# A nanobody against a PTS EIIA type-2 domain

The starting design is a 123-residue nanobody that sits along a helix of its target, a PTS EIIA type-2 domain-containing protein from Thermodesulfobacteriota. All structures and binding effects here come from computation, with nothing measured. Both chains are numbered sequentially, without an antibody numbering scheme.

Target: MKIRDLLLENCFFVDINVKDKWHFFKEIAECIAKEINLPAEKIEKALVERERLGTTAVGGGIAIPHSRLEGLEKIVIAVALSRQGFYFESLDKKPVHLVFVVLAPENESSLYLKTLAQLARILKQEDIKKRLINAQNIQEFKEVLAEVDREY

Starting design: QVQLQESGGGLVQAGGSLRLSCTTSGLIDGIDVMSWFRQAPGEEREFVGAIVLLYGFTDYADSVKGRFTISRDNAKNTFYLQMNSLKTEDTAVYYCAALAIEPGGIGSPIVYWGQGTQVTVSS

The two are predicted to dock like this:
Amino acid sequence: MKIRDLLLENCFFVDINVKDKWHFFKEIAECIAKEINLPAEKIEKALVERERLGTTAVGGGIAIPHSRLEGLEKIVIAVALSRQGFYFESLDKKPVHLVFVVLAPENESSLYLKTLAQLARILKQEDIKKRLINAQNIQEFKEVLAEVDREY
Amino acid sequence: QVQLQESGGGLVQAGGSLRLSCTTSGLIDGIDVMSWFRQAPGEEREFVGAIVLLYGFTDYADSVKGRFTISRDNAKNTFYLQMNSLKTEDTAVYYCAALAIEPGGIGSPIVYWGQGTQVTVSS
Repeated sequence: MKIRDLLLENCFFVDINVKDKWHFFKEIAECIAKEINLPAEKIEKALVERERLGTTAVGGGIAIPHSRLEGLEKIVIAVALSRQGFYFESLDKKPVHLVFVVLAPENESSLYLKTLAQLARILKQEDIKKRLINAQNIQEFKEVLAEVDREY
Repeated sequence: QVQLQESGGGLVQAGGSLRLSCTTSGLIDGIDVMSWFRQAPGEEREFVGAIVLLYGFTDYADSVKGRFTISRDNAKNTFYLQMNSLKTEDTAVYYCAALAIEPGGIGSPIVYWGQGTQVTVSS
């Protein structure tokens, strides 16, 4: 399993324009719903309920919203970039520029946490993080990711 | 080698609380996830909950959501399972586990297990 294999390529946003994280969840859920053929309201609700437990903004311009989702067959990742950044209630009080939305099947026990941990390892690398934030399209994004995206 | 030691198990009445500790020692660099599992007699080992260490993200089995909380003390290489509102169904041996996705920077994923601590919930 590699992070690249989980990307929903038709839900890659090069420069999303949203008011805040709640509008972001609505926008991203509508896109993801088309890709996995599940109701957008269900996806949005799952992400919102998880976010209420505490922000998934991890600082340094990054957020990793994540939730289990009933009816999902495999782990999927949607990516959004924002040039201006938007408010995500990050503890460092800075706007978020790169979002990885991770959804996992309800019955997926260990692979879900391994996926979140692999993202964390990749995003700890500052040079990679900066290059991902500055990617101009999905192909450039995937090329940067491929430099560090290892089997897990 | 990472070594894990659980502590804090024991006998508790239903409705009570218990706090388990997992202390890590050895070469702990590169640990990505700390987890709790449990195993009741005659059953398979069951996921309880986990924390992704870098960002503190947690996930819990449905059977324990709202009752169990994972936390950590970065300074002591210790992570905790706070168990509240305990039920007789929570009786099990509890294991902590550590996942390294890339041990030593190039290895394949490895899971390290503790030896377990008994939790018994009486009615």

The binder's F47, A50, V52, L54 and L99 cover target helix residues L113, K114, L116, A117, A120 and K124, and its D32 lies against target R121. Beside the helix, binder Y55 and F57 rest on target V58 and I64, while binder D59 forms a salt bridge with target R68.

Each design is compared with its parent, the best design so far. Mutations are always in the binder and carry forward only when a design becomes the new parent.

## CDR3 and the target helix

### Design 1

Problem: I101 in CDR3 only grazes target K114, A117, Q118 and R121. Is predicted binding preserved, improved or reduced following I101->L?

Solution: Improved, and this becomes the parent. L101 packs against target K114, A117 and Q118, and its backbone hydrogen-bonds to R121. Leucine branches farther from the backbone than isoleucine, which probably lets it settle onto the helix.

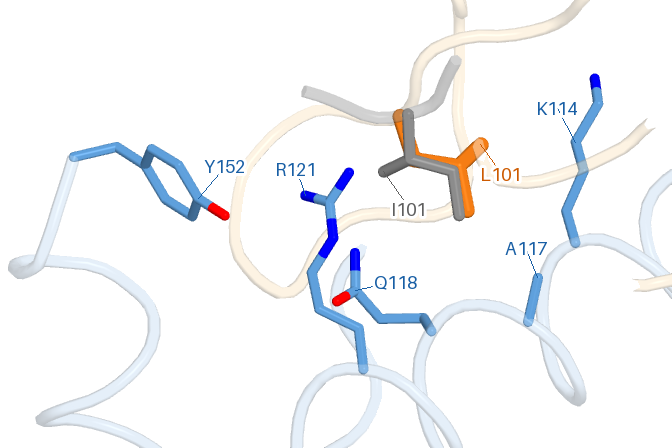
I101->L beside target K114, A117, Q118 and R121, with the old side chain gray, the new one orange and the target blue. The close-ups each come from a single predicted structure, whose polar contacts are dashed; some don't hold up in repeat predictions, and the text doesn't count them.

### Design 2

Problem: In CDR1, G30 has no steady target contact, while D32 forms a salt bridge with target R121 in the parent. Is G30->S with D32->N neutral for predicted binding?

Solution: No, it is strongly detrimental. The pose shifts, S30 finds no lasting partner, and N32 merely brushes target A117. Losing the charge opposite R121 is the likely cause, though neither mutation is isolated.

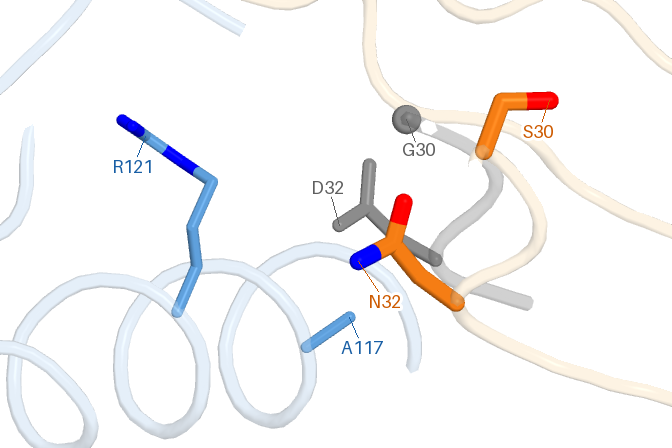
D32->N and G30->S, shown with target A117 and R121.

### Design 3

Problem: L54 in CDR2 packs against target A120, R121 and K124, and L101 against K114, A117 and Q118. Is the design with L54->Q and L101->T predicted to bind more tightly or more loosely?

Solution: Much more loosely. The binder shifts, Q54 keeps only target A120 and K124, and T101 scarcely reaches R121. Replacing both leucines with polar residues probably strips nonpolar cover from the helix.

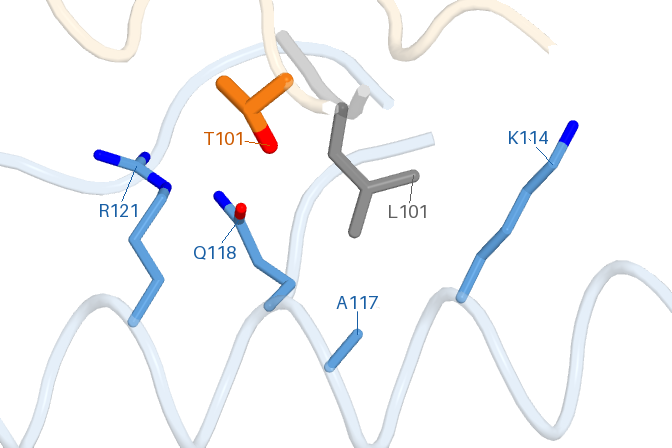
L101->T with target K114, A117, Q118 and R121.

### Design 4

Problem: In CDR3, G105 hydrogen-bonds through its backbone to target Q118. I106 makes a backbone-to-backbone bond with target M1 and packs against M1, L111, K114 and T115. Is G105->Y with I106->Y likely to harm binding?

Solution: Yes, it is predicted to be harmful. Neither tyrosine holds a steady target contact. Two large rings may not fit where this loop meets the target.

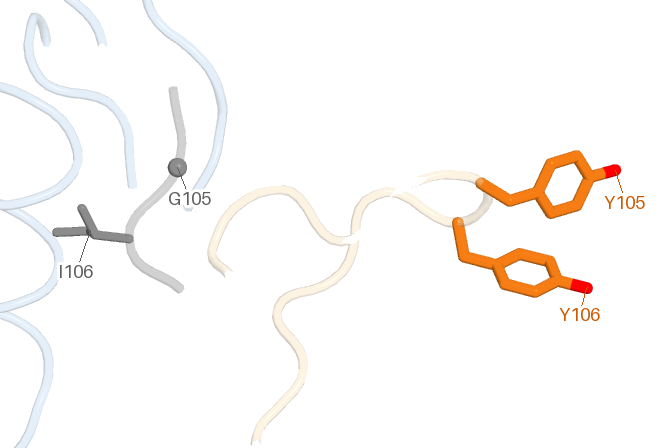
G105->Y and I106->Y, with the parent laid onto the new pose.

### Design 5

Problem: L101 lies against target K114, A117 and Q118. Going by the prediction, is L101->F something I'd regret ordering?

Solution: Probably, as modelled binding gets worse. F101 keeps target K114, A117 and the bond to R121, but loses Q118. Binder E102 and P103 also lose backbone bonds to target Q118 and K2, suggesting that the ring disturbs the loop.

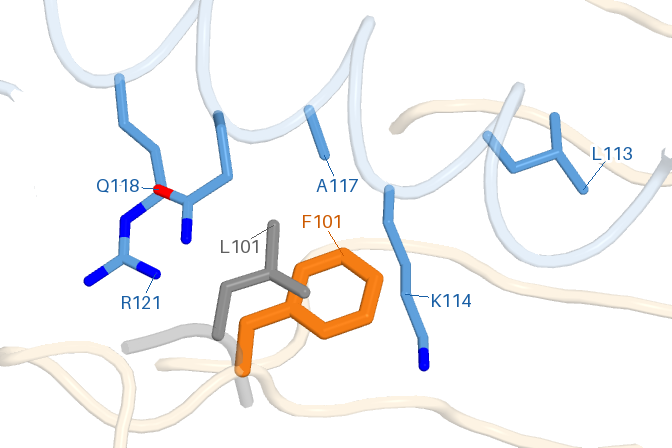
L101->F with target L113, K114, A117, Q118 and R121.

## CDR2 and the surface beside the helix

### Design 6

Problem: D32 pairs with target R121, and Y55 rests on target V58, I64 and A120. Is D32->S with Y55->W likely to make the binder stickier?

Solution: No, it is predicted to be far less sticky. W55 adds target L119 and L123, but S32 loses the salt bridge and only grazes A117. Both designs lacking D32 fare badly, which points to the charge without clearing the tryptophan.

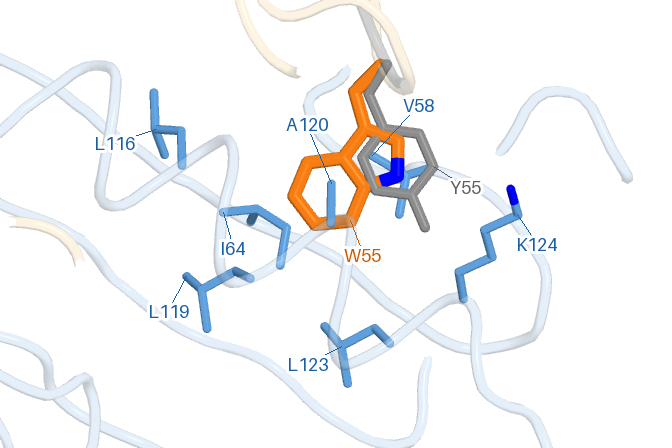
Y55->W among target V58, I64, L119, A120 and L123.

### Design 7

Problem: Y55 covers target V58, I64 and A120, and G104 in CDR3 bonds backbone to backbone with target I3. Do Y55->G and G104->S together preserve, improve or reduce predicted binding?

Solution: They reduce it sharply. The model cannot place the binder reliably, so new contacts are unknown. Removing the ring plausibly leaves a nonpolar patch bare.

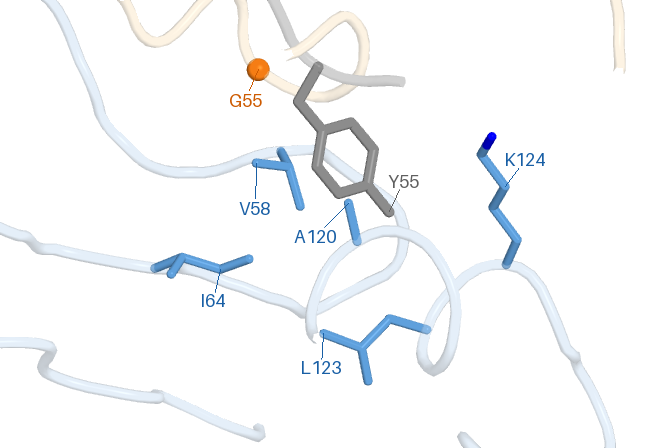
Y55->G with target V58, I64 and A120.

### Design 8

Problem: Y55 sits on that same patch, and the backbone of G107 hydrogen-bonds to target K114. Is Y55->K with G107->E neutral as far as modelled binding goes?

Solution: No, it is detrimental. K55 touches target V58 and bonds to its backbone, but gives up I64 and A120. E107 engages target M1 instead of K114. The new polar bonds apparently fail to repay what is lost.

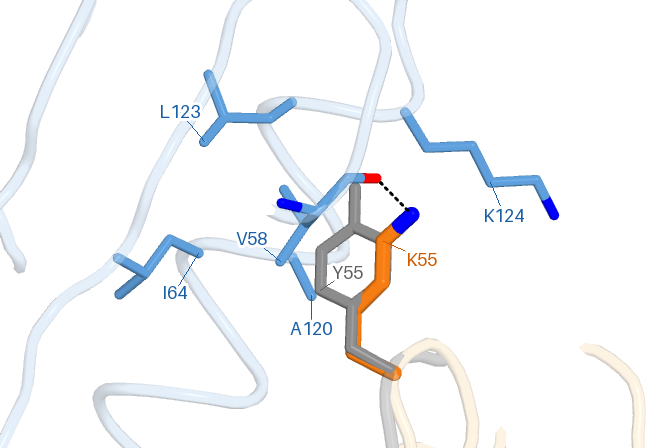
Y55->K with target V58, I64 and A120.

### Design 9

Problem: A50 in CDR2 lightly touches target L113. Relative to the parent, is the A50->L design a tighter or looser binder in the model?

Solution: Far looser, with no trustworthy pose to inspect. A light contact need not mean spare room: leucine may crowd target L113 or the binder's own neighbouring residues.

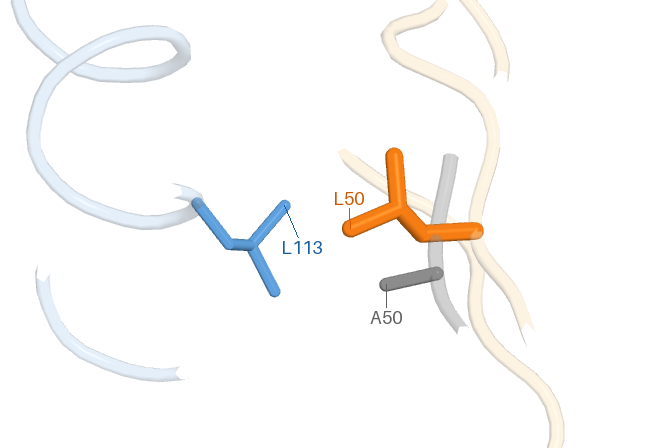
A50->L next to target L113.

## The CDR3 loop and the target's N-terminus

### Design 10

Problem: L101 packs against the target helix and bonds to R121, while the G105 backbone bonds to target Q118. Is L101->F with G105->D likely to be harmful to binding?

Solution: Yes, the predicted harm is large. F101 keeps only target K114 and A117, and D105 brushes target E151 and Y152. The drop exceeds that of L101->F alone, so aspartate seems to add a cost in this loop, perhaps from nearby E151.

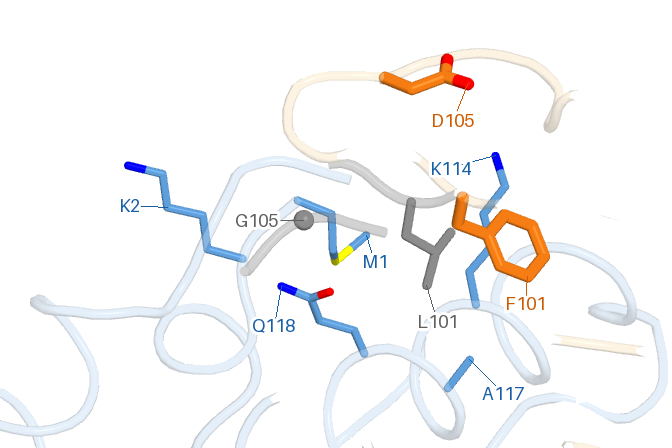
L101->F and G105->D with target M1, K2, K114, A117 and Q118.

### Design 11

Problem: G104 and G105 make backbone bonds to target I3 and Q118, respectively. Would I regret ordering G104->S with G105->T?

Solution: Probably, since predicted binding gets much worse. Both bonds disappear, leaving S104 against target D149 and T105 hardly touching M1. Replacing both glycines may restrict how the loop bends, though the blame cannot be divided.

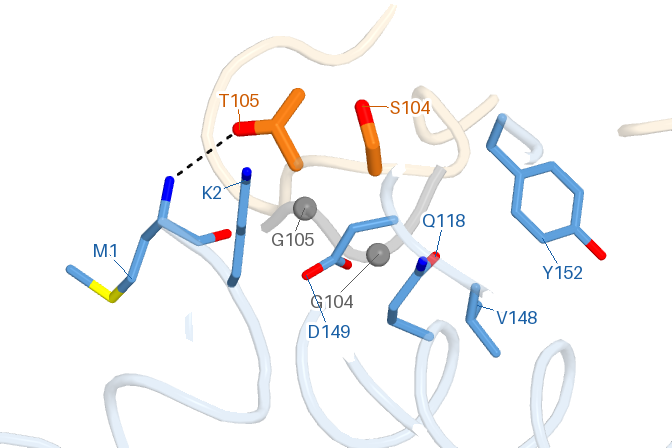
G104->S and G105->T with target M1, Q118 and D149.

### Design 12

Problem: P103 bonds through its backbone to target K2 and packs against Y152. I106 lies among target M1, L111, K114 and T115. Are P103->G and I106->L together likely to make the binder stickier?

Solution: Yes, the prediction is stickier, and this becomes the parent. The G103 backbone bonds to target Q118 and R121. L106 keeps its bond to target M1, trades T115 for Q118 and adds a backbone bond to K114. A more flexible loop may fit the helix better, but neither mutation can claim the gain alone.

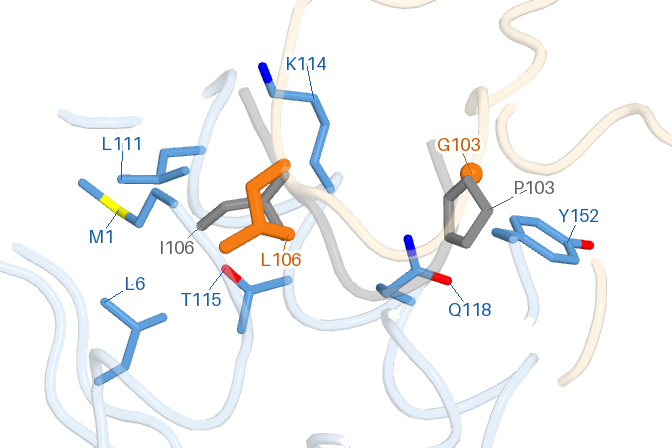
P103->G and I106->L with target M1, L111, K114, Q118 and Y152.

## The CDR2 aromatics

### Design 13

Problem: Y55 and F57 both rest on target V58 and I64, with Y55 also reaching A120 and F57 reaching H66. Is predicted binding preserved, improved or reduced following Y55->F and F57->Y?

Solution: Greatly reduced. F55 keeps the old contacts and adds target L116, but Y57 leaves V58 and I64, lying against H66, L113 and L116. Its hydroxyl may be unwelcome on the nonpolar patch, although the two mutations are not separated.

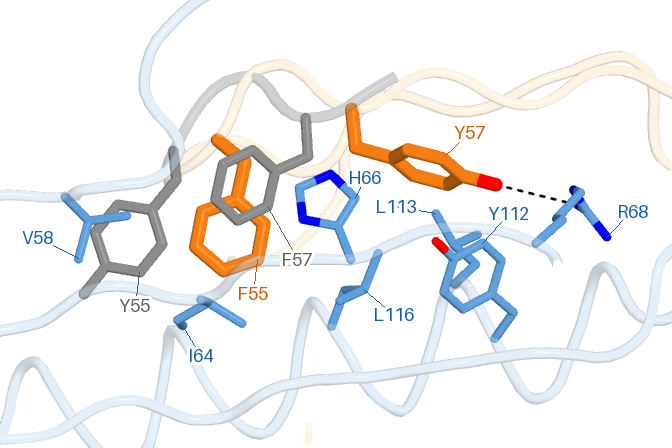
Y55->F and F57->Y with target V58, I64, H66, L113 and L116.

## The CDR3 tip and the helix face

### Design 14

Problem: In the current parent, G104 only skims target K2, Q118, D149 and Y152, and P109 skims target K114. Is G104->S with P109->S a neutral change for predicted binding?

Solution: No, it is beneficial, and this becomes the parent. S104 hydrogen-bonds to target K2 and, through its backbone, to Q118. Binder S109 bonds to target K114. Small hydroxyl side chains plausibly suit these lysines. G104->S also appears in two poor designs, so its value may depend on the accompanying mutations.

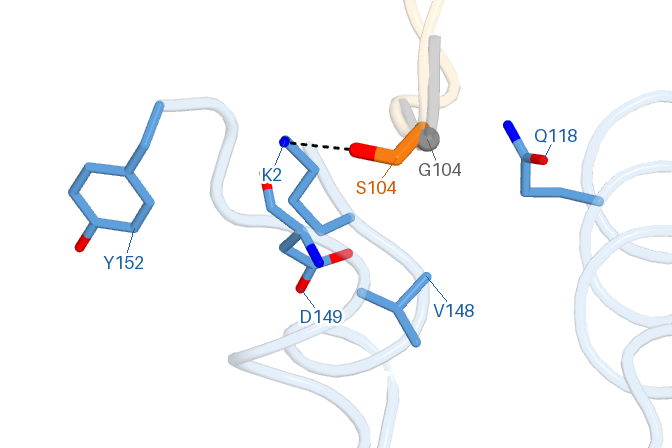
G104->S with target K2, Q118, D149 and Y152.

### Design 15

Problem: G105 bonds to target Q118, and L106 now nestles among target M1, I3, L6, L111, K114 and Q118. Is the design with G105->L and L106->S expected to bind more tightly or more loosely?

Solution: More loosely. L105 picks up target M1, K2, I3, K114 and Q118, but S106 barely meets M1, and binder S104 loses both hydrogen bonds. A leucine one position earlier apparently cannot stand in for L106.

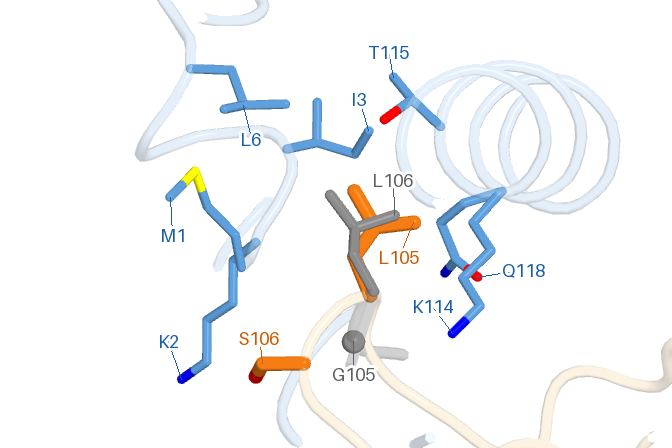
G105->L and L106->S with target M1, I3, L6, K114 and Q118.

### Design 16

Problem: L54 covers target A120, R121 and K124, and G105 bonds to target Q118. Is L54->M with G105->D likely to harm binding?

Solution: No, it is predicted to be about neutral, and the parent stays. M54 keeps target A120 and K124, while D105 bonds to the backbone of target M1 and touches K2. Methionine probably supplies enough of leucine's nonpolar bulk.

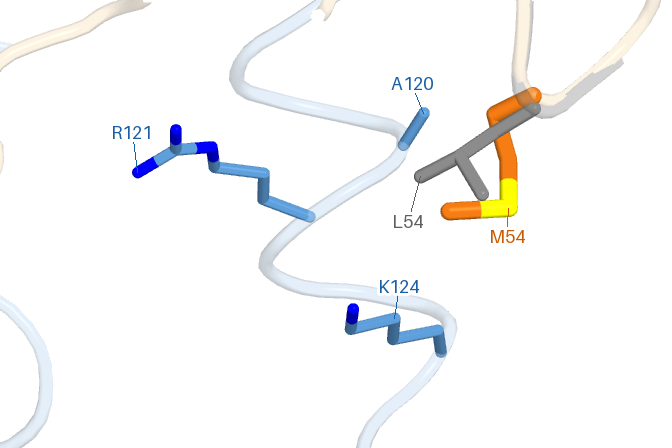
L54->M with target A120, R121 and K124.

### Design 17

Problem: G105 makes its backbone bond to target Q118. Is G105->D on its own something I'd regret ordering?

Solution: Not really, as predicted binding is essentially unchanged, and the parent stays. Binder residues 104 and 105 lose their bonds to target Q118, but D105 gains one to M1 and L106 one to K114. The trade looks even, so the cost of aspartate in design 10 probably depends on that earlier loop.

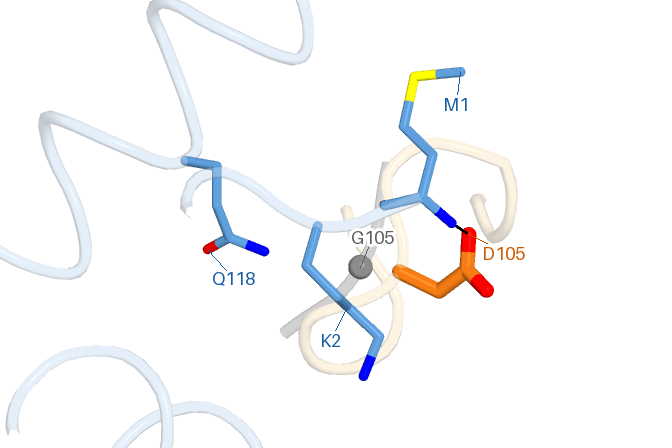
G105->D with target M1, K2 and Q118.

### Design 18

Problem: V33 in CDR1 packs against target L113. Is V33->I likely to make the binder stickier?

Solution: No, expected binding is about the same, and the parent stays. I33 adds target K114 and A117, while binder L106 loses target I3. The added contacts bring no clear net gain.

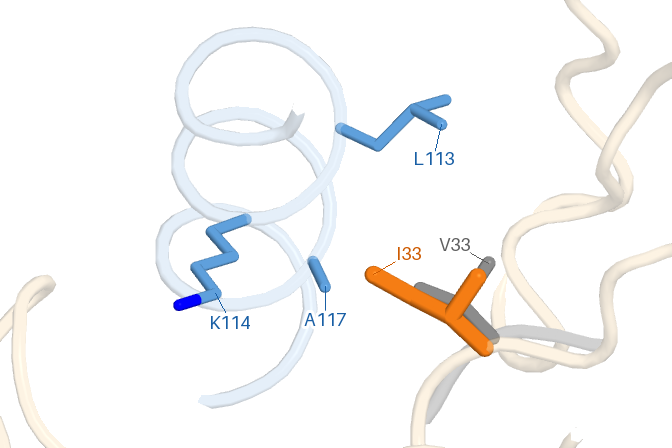
V33->I with target L113, K114 and A117.

## What this target wants

The best design overall is design 14, carrying I101->L, P103->G, G104->S, I106->L and P109->S. It is predicted to bind far better than the starting design, with a confidently modelled interface.

Final design: QVQLQESGGGLVQAGGSLRLSCTTSGLIDGIDVMSWFRQAPGEEREFVGAIVLLYGFTDYADSVKGRFTISRDNAKNTFYLQMNSLKTEDTAVYYCAALALEGSGLGSSIVYWGQGTQVTVSS

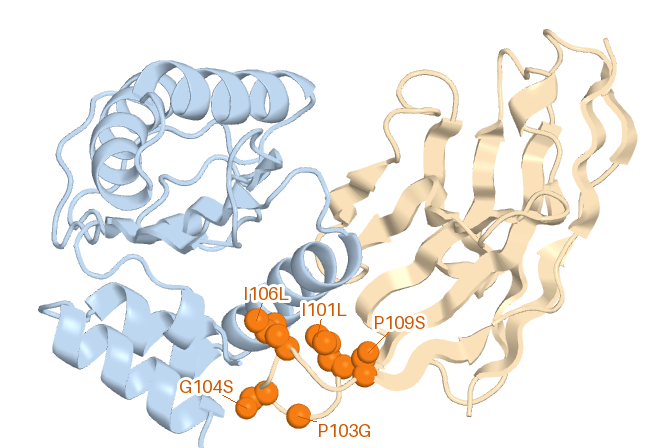
The final complex, with the target pale blue, the binder pale orange and side chains that differ from the start as orange spheres.

The predictions favor medium-sized nonpolar side chains along the target helix. At binder position 101, leucine outperforms isoleucine and phenylalanine against target K114, A117 and Q118. Position 54 accepts leucine or methionine, and position 33 valine or isoleucine. The best design also seats L106 between the helix and the target's N-terminal residues.

Around this core, the predictions favor keeping binder D32 opposite target R121, and binder Y55 and F57 over target V58 and I64. Binder D59 pairs with target R68 in the final design, but is never varied. The CDR3 loop does best with small residues, G103, S104 and S109, that hydrogen-bond to target K2, K114, Q118 and R121. Position 105 can be glycine or, in this loop, aspartate.

The predictions argue most directly against leucine at binder position 50 and phenylalanine at 101. On the weaker evidence of paired mutations, they also disfavor removing the charge at 32, replacing either CDR2 aromatic, putting bulky or branched residues at 105, and placing serine or tyrosine at 106.